Designing a nanobody against a diol dehydratase reactivation protein

A phenylalanine sits in a loop just one residue from the end of our target, a propanediol utilization protein from Enterobacterales involved in diol dehydratase reactivation. The site around this aromatic residue includes other loops, strands and the end of a helix.

Target sequence: MNFTQDAPAIVISLTSPTPEAVWHQVLLGIEEEGIPWQWQQDDDSDAILRAWQAATRSPLLVGLACSADEVIVHFRHLPPASPLFRQPLAQDEDQLRRLGNNAARLVKGLPFK

The binder is a nanobody of 120 residues, whose framework supports the loops CDR1, CDR2 and CDR3.

Starting sequence: QLQLVESGGGLVQAGGSMRLSCAASGTIDVKIMGWHRQAPGKQRELVARIYSGSTYYDDSVKGRFTISRDNTKNTVYLQMNSLKVEDTAVYYCAAIGTPTGPGELPKQYWGQGTQVTVSS

Backbone model:
């Protein structure tokens, strides 16, 4: 697992100190696939837009953000209003973990789980 | 639903060229299409992707392969030049459909694959 600032990484947009519970399973999912990730602090704008902006900043083309009730996975070359995954935060831990797996699999070009 | 059908594979000598085609039929407008390949005993790997007006290439094929799309025929192409024995694989066309609403999962679509064999 590589979290250095210089490594190519999936970018995760934050608007406040990270609530561990929100991101814990998603991050485990990304790490299981061997893809680096990093935080980037942003202002309190719309989560879909923040996820797209994170994707544009990511050398791996993938960005994540959350709102009060959703986790968003976006990809740089999709239209900004059309994220790839838009999933509820209130779901099973396995589903949040799978979301992290699939964000990383988008990078690797592997079939989604 | 979307169906992807590859064509154009076959046998070619090293240094040669080959063009793969992938015809998409169905009602889904997809923004992410690409080519993947799987050599014997290896994991499937991303070769190239095409988006709206941008492209991505794996480092092993940059400068040799070109992905393009003809929206009027709903067809994606992979032009492969300067082929090497290491390019031998089954090549798969792939597309990612974006979800239509909150909570819906995106769908991945794969073709059946076309064999490319590069002989020395």
């Amino acid at each position: 697992m590589n979290f250095t600032q210089d490594a190519p990484a999936i970018v995760i947009s934050l608007t406040s100190p990270t609530p561990e519970a929100v991101w814990h399973q998603v991050l485990l999912g990304i790490e299981e696939e061997g893809i680096p990730w990093q935080w980037q602090q942003d202002d309190d704008s719309d989560a879909i837009l923040r996820a797209w902006q994170a994707a544009t900043r990511s050398p791996l083309l993938v960005g994540l953000a959350c709102s009060a009730d959703e986790v968003i996975v976006h990809f740089r070359h999709l239209p900004p209003a059309s994220p790839l995954f838009r999933q509820p935060l209130a779901q099973d831990e396995d589903q949040l973990r799978r979301l992290g797996n699939n964000a990383a699999r988008l990078v690797k070009g592997l079939p989604f789980k | 639903q979307l169906q992807l059908v590859e064509s154009g594979g076959g046998l070619v000598q090293a240094g040669g060229s080959m063009r793969l085609s992938c015809a998409a039929s169905g009602t889904i407008d997809v923004k992410i299409m690409g080519w993947h390949r799987q050599a014997p005993g290896k994991q499937r790997e991303l070769v190239a992707r095409i988006y709206s007006g941008s492209t991505y290439y794996d480092d092993s094929v940059k400068g040799r392969f070109t992905i393009s799309r003809d929206n009027t025929k709903n067809t994606v192409y992979l032009q492969m030049n300067s082929l090497k024995v290491e390019d031998t694989a089954v090549y798969y066309c792939a597309a990612i459909g974006t979800p239509t609403g909150p909570g819906e999962l995106p769908k991945q679509y794969w073709g059946q694959g076309t064999q490319v064999t590069v002989s020395s």

All structures and binding effects here are inferred by computation, not observed in experiments. Each mutant is made from, and compared with, the parent sequence, meaning the best nanobody so far.

1. How does I32R, in CDR1, affect recognition of the target? Predicted recognition suffers, so I32 stays. Neither the starting nanobody nor this mutant can be placed reliably on the target, so contacts cannot explain why the charged side chain fares worse.

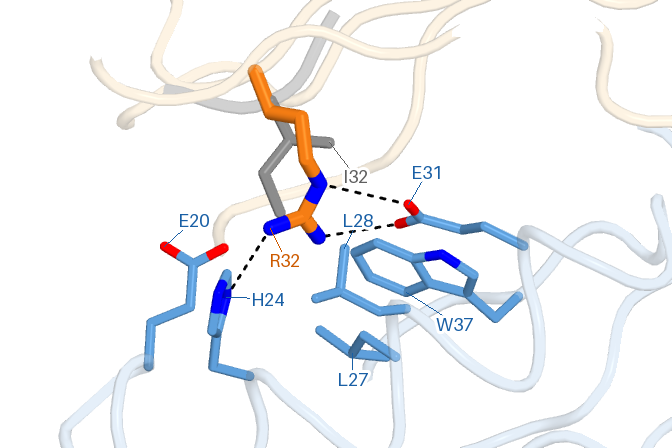
I32R near target E20, H24, L27, L28, E31 and W37, with the old binder laid onto the new pose (old side chain gray, new one orange, target residues blue). Only one of the repeated predictions is pictured each time, with dashes for its possible hydrogen bonds; some don't hold up in repeat predictions, and the text doesn't count them.

2. Would you agree that L105E, in CDR3, makes a better binder than the parent sequence? Yes, it is predicted to bind better, and it becomes the parent sequence. With leucine there is no dependable binding position, whereas E105 forms a salt bridge with target R98. Pairing these opposite charges plausibly helps the nanobody settle.

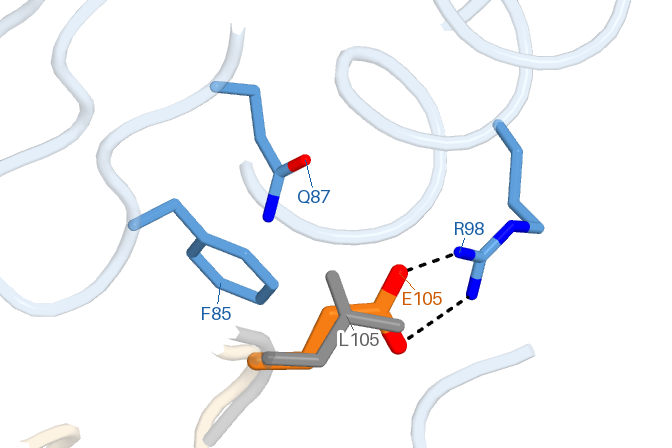
L105E with target F85, Q87 and R98.

3. Suppose we swap in R49F, in CDR2: is that an upgrade? No, it is a large predicted downgrade. Binder R49 hydrogen bonds to the backbone of target L106, in a helix. A phenylalanine side chain cannot make that bond, which may be why the mutant finds no clear placement.

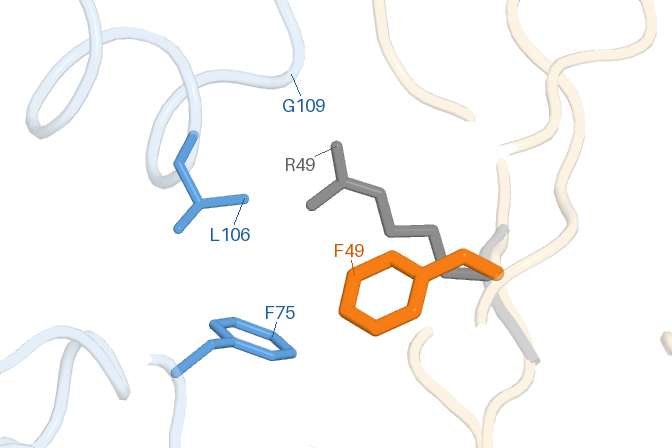
R49F laid onto the earlier design's pose, beside target F75, L106 and G109.

4. What does P99K, in CDR3, do to recognition? It is predicted to suffer. Binder P99 rests against target L84, but with lysine the arrangement of the complex becomes uncertain. A long, charged side chain probably suits this hydrophobic neighbour poorly.

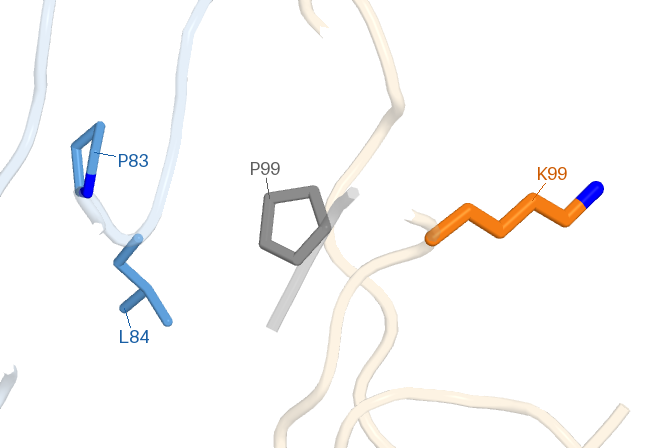
P99K beside target P83 and L84.

5. Is it fair to claim that R49L, in CDR2, beats the parent sequence? No, modelled binding is far worse. Leucine cannot reproduce the hydrogen bond from binder R49 to the target L106 backbone, and no reliable complex emerges. Nonpolar bulk, aromatic or aliphatic, seems a poor substitute for this arginine.

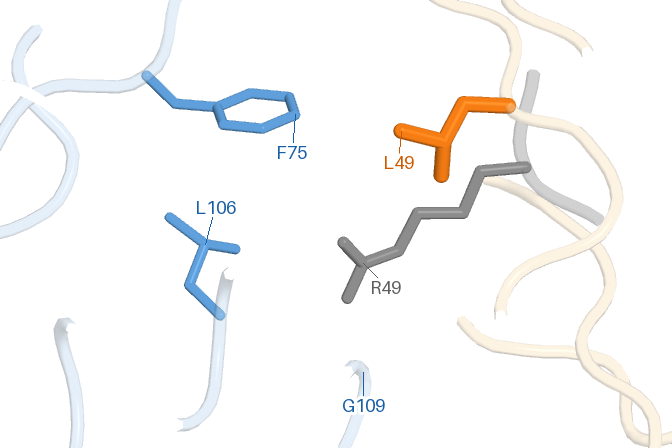
R49L with target F75, L106 and G109.

6. Would swapping in Q108E, in CDR3, be an upgrade? No, the prediction is a downgrade, and Q108 stays. This glutamine lies against target P111 and F112 and hydrogen bonds to the F112 backbone, while the mutant has no settled position. The side chains are similar in shape, so charge or hydrogen bonding may be responsible in this parent sequence.

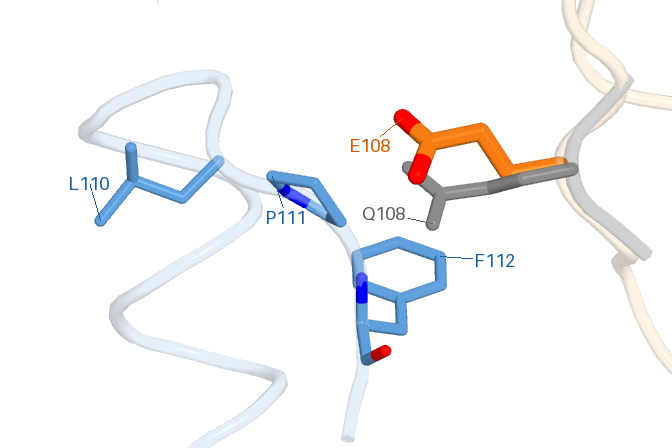
Q108E laid onto the earlier design's pose, beside target L110, P111 and F112.

7. How does recognition respond to P99V, in CDR3? It is predicted to improve greatly, and the mutation is carried forward. Where proline touches only target L84, valine fits against target P83, L84, F85 and R86 and makes a backbone-to-backbone hydrogen bond with P83. Unlike proline, valine has a backbone NH and favors an extended shape, which probably suits the neighbouring target strand. Elsewhere, binder I32, Q43 and S54 gain contacts with target L84, L110 and H77, respectively. Binder P106 leaves target L84, and the salt bridge from binder E105 to target R98 disappears.

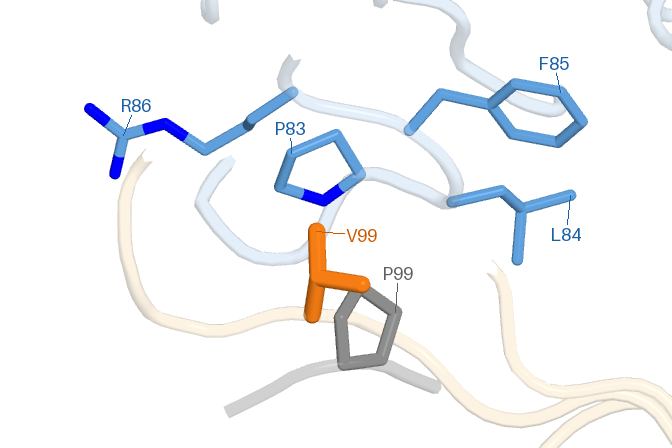
P99V alongside target P83, L84, F85 and R86.

8. Would you agree that V99T, in CDR3, gives a better binder? No, computed binding is far worse. Threonine keeps the backbone bond to target P83 and still meets P83, L84 and R86, but loses target F85. Binder T100 also loses its hydrogen bond to target R86. Threonine has nearly valine's shape, with a hydroxyl replacing a methyl, so nonpolar character appears to matter here.

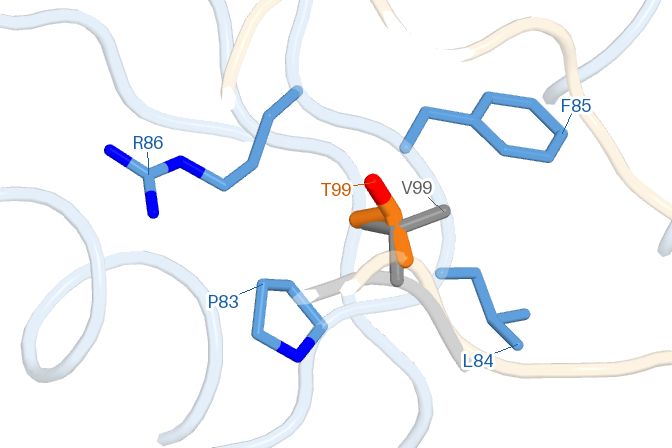
V99T alongside target P83, L84, F85 and R86.

9. Suppose S54D goes into CDR2: is that an upgrade? No, it is predicted to be more of a wash, so S54 stays. Serine both touches and hydrogen bonds to target H77, while aspartate only touches it. That bond seems to add little, or its loss is offset.

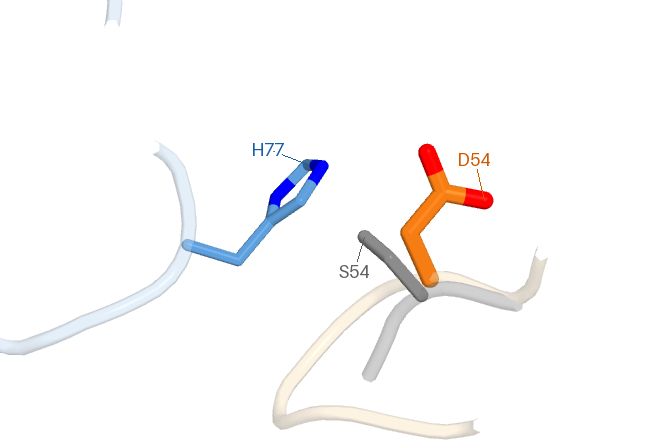
S54D next to target H77.

10. What happens to recognition with R49E and Y51F in CDR2, plus P102R in CDR3? It is predicted to suffer badly. In the parent sequence, R49 bonds to the target L106 backbone, Y51 leans on target F75 and H77, and P102 meets target R86. The mutant cannot be placed with confidence. Reversing the charge at binder position 49 or bringing an arginine near target R86 could each hurt, but no mutation is tested separately.

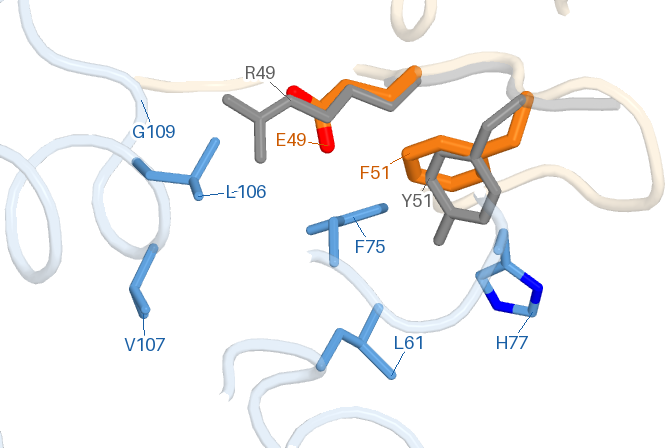
Y51F and R49E laid onto the earlier design's pose, near target L61, F75, H77, L106, V107 and G109.

11. Can we claim that T100S, in CDR3, outdoes the parent sequence? No, expected binding is about equal, and T100 stays. Both residues make a backbone hydrogen bond with target R86, so threonine's extra methyl appears unimportant.

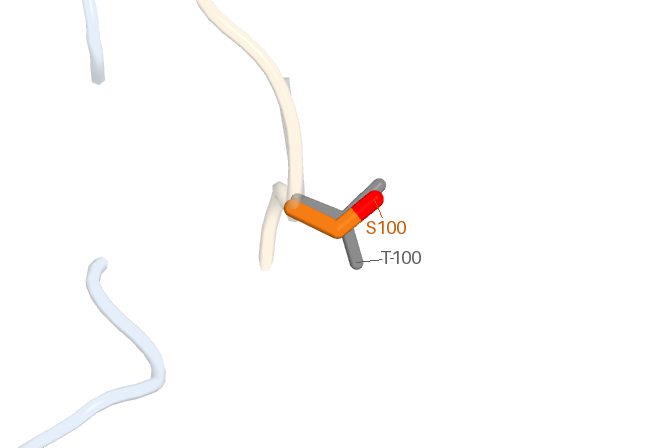
T100S, with no target residue close enough to draw.

12. Would V30N in CDR1, together with G101E and Q108E in CDR3, be an upgrade? Yes, it is a predicted upgrade, and all three enter the parent sequence. Before and after, binder position 30 has no lasting target contact and position 101 only grazes target R86. E108 still lies against target P111 and F112 and bonds to the F112 backbone, but lacks the bond that Q108 now makes to the target L110 backbone. Binder I96 gains target F112, while binder K31 loses target L78. These contacts do not clearly explain the gain. Q108E alone hurts an earlier parent sequence, so its effect may depend on context or be outweighed here.

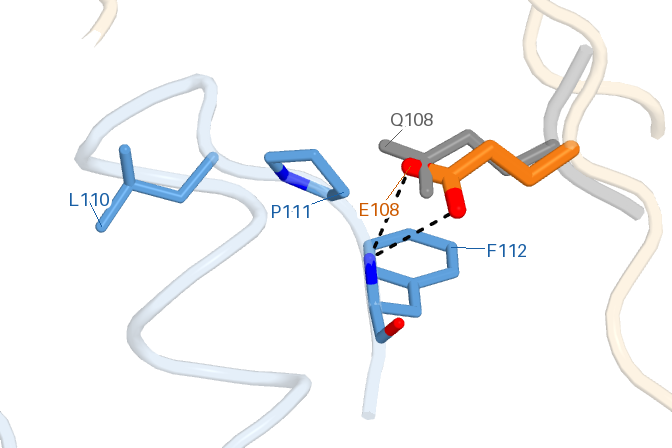
Q108E with target L110, P111 and F112.

13. How does I96R, in CDR3, change recognition? Modelled recognition suffers. Isoleucine nestles against target L84 and F112. Arginine keeps the F112 contact and adds a hydrogen bond to the target L110 backbone, but gives up L84. The new bond apparently does not repay the cost of putting a charge among hydrophobic residues.

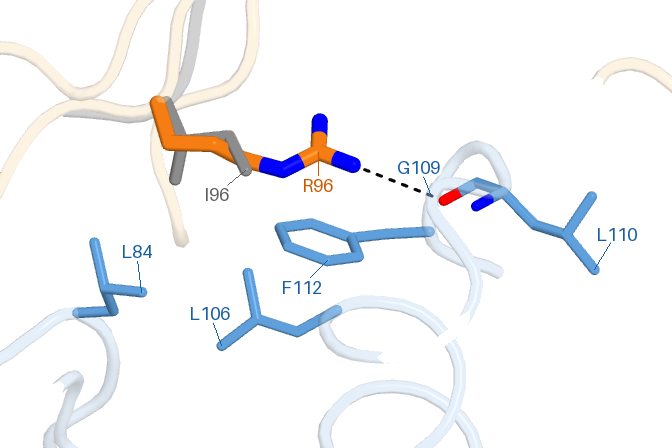
I96R among target L84, L106, G109, L110 and F112.

14. Would you agree that combining V99D, P106Y and E108M in CDR3 makes a better binder? No, it is predicted to bind far worse, with no trustworthy placement. In the parent sequence, V99 lines target P83 through R86, P106 touches target F85 and F112, and E108 meets target P111 and F112. Aspartate is a reasonable suspect, given how lysine and threonine fare at position 99, but the three effects cannot be separated.

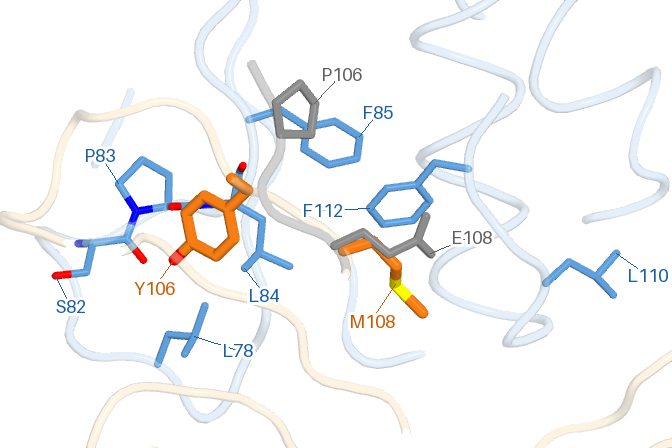
P106Y and E108M laid onto the earlier design's pose, near target residues including L84, F85, L110 and F112.

15. Suppose we introduce Y51N in CDR2, with G97I and E108V in CDR3: is that an upgrade? No, it is a large computed downgrade, and the nanobody sits differently. Binder position 51 trades target H77 for a glancing contact with target F85, and position 97 loses its faint touch on target L84. Position 108 moves from target P111 and F112 to target F75, H77 and L78. With the whole interface rearranged, no single mutation can be blamed.

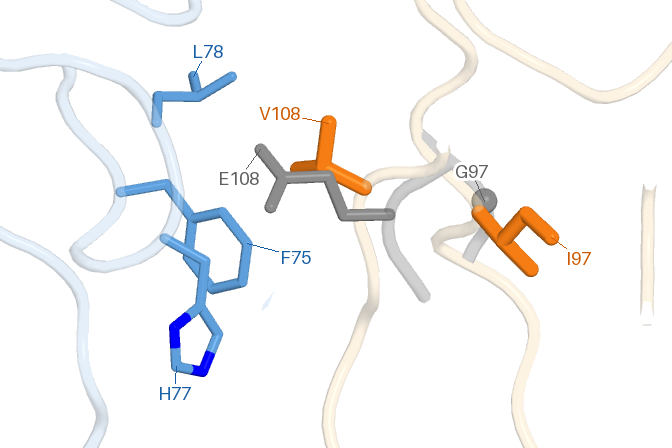
E108V and G97I near target F75, H77 and L78, with the old binder laid onto the new pose.

16. What is the effect on recognition of M33I in CDR1, with T100S and E101G in CDR3? Predicted recognition suffers, and the parent sequence stands. As before, binder position 33 has no persistent target contact, position 100 makes its backbone bond with target R86, and position 101 only brushes that arginine. Binder Y56, G103 and E104 gain contacts with target L61, Q87 and R86, respectively, while binder I96 loses target L84. T100S alone is about neutral in an earlier parent sequence, which points to the other mutations or the combination, though the contacts leave the cause open.

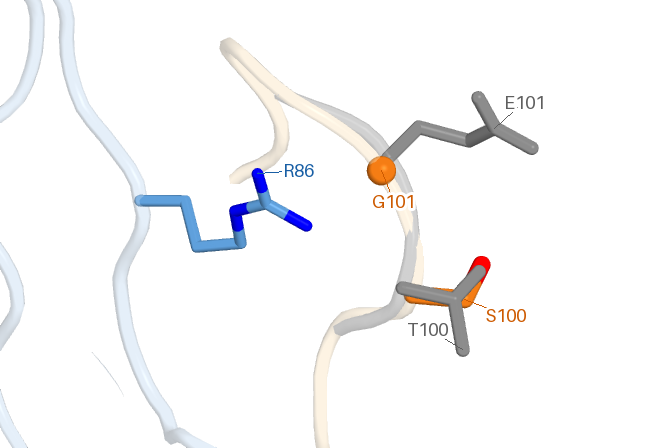
T100S and E101G beside target R86.

The best design overall is mutant 12, which carries V30N, P99V, G101E, L105E and Q108E. It is predicted to bind far better than the starting nanobody, with a confidently modelled interface.

Final sequence: QLQLVESGGGLVQAGGSMRLSCAASGTIDNKIMGWHRQAPGKQRELVARIYSGSTYYDDSVKGRFTISRDNTKNTVYLQMNSLKVEDTAVYYCAAIGTVTEPGEEPKEYWGQGTQVTVSS

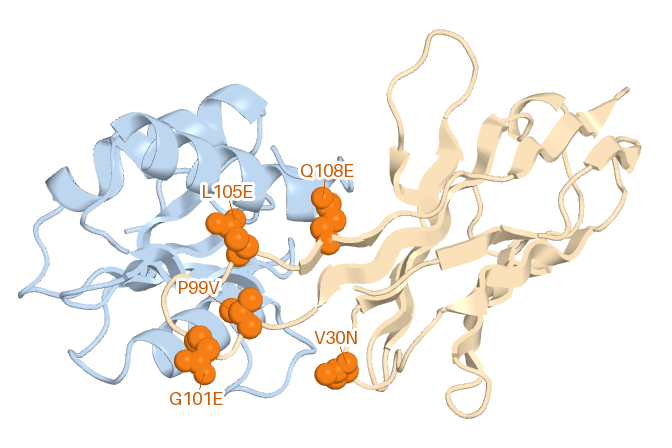
The whole final complex, with the target pale blue, the binder pale orange and side chains that differ from the start as orange spheres.

The predictions favor a binder whose CDR3 runs along target P83 to Q87, with backbone hydrogen bonds involving binder positions 99, 100, 103 and 104. At position 99 they prefer compact, nonpolar valine over proline, lysine or threonine. They also favor hydrophobic I96 against target L84 and F112, and a long hydrogen bond donor, R49, reaching the target L106 backbone.

Around this core, nonpolar binder I32 covers target F75, L78 and L84, binder Y51 and S54 meet target H77, and binder P106, E108 and W110 gather around target P111 and F112. The value of glutamate at binder position 108 remains unsettled, and E105 helps early but does not keep its salt bridge. Binder positions 54 and 100 tolerate the small substitutions tried. For predicted binding, avoid nonpolar replacements for R49, arginine at binder positions 32 and 96, and polar or charged side chains at position 99.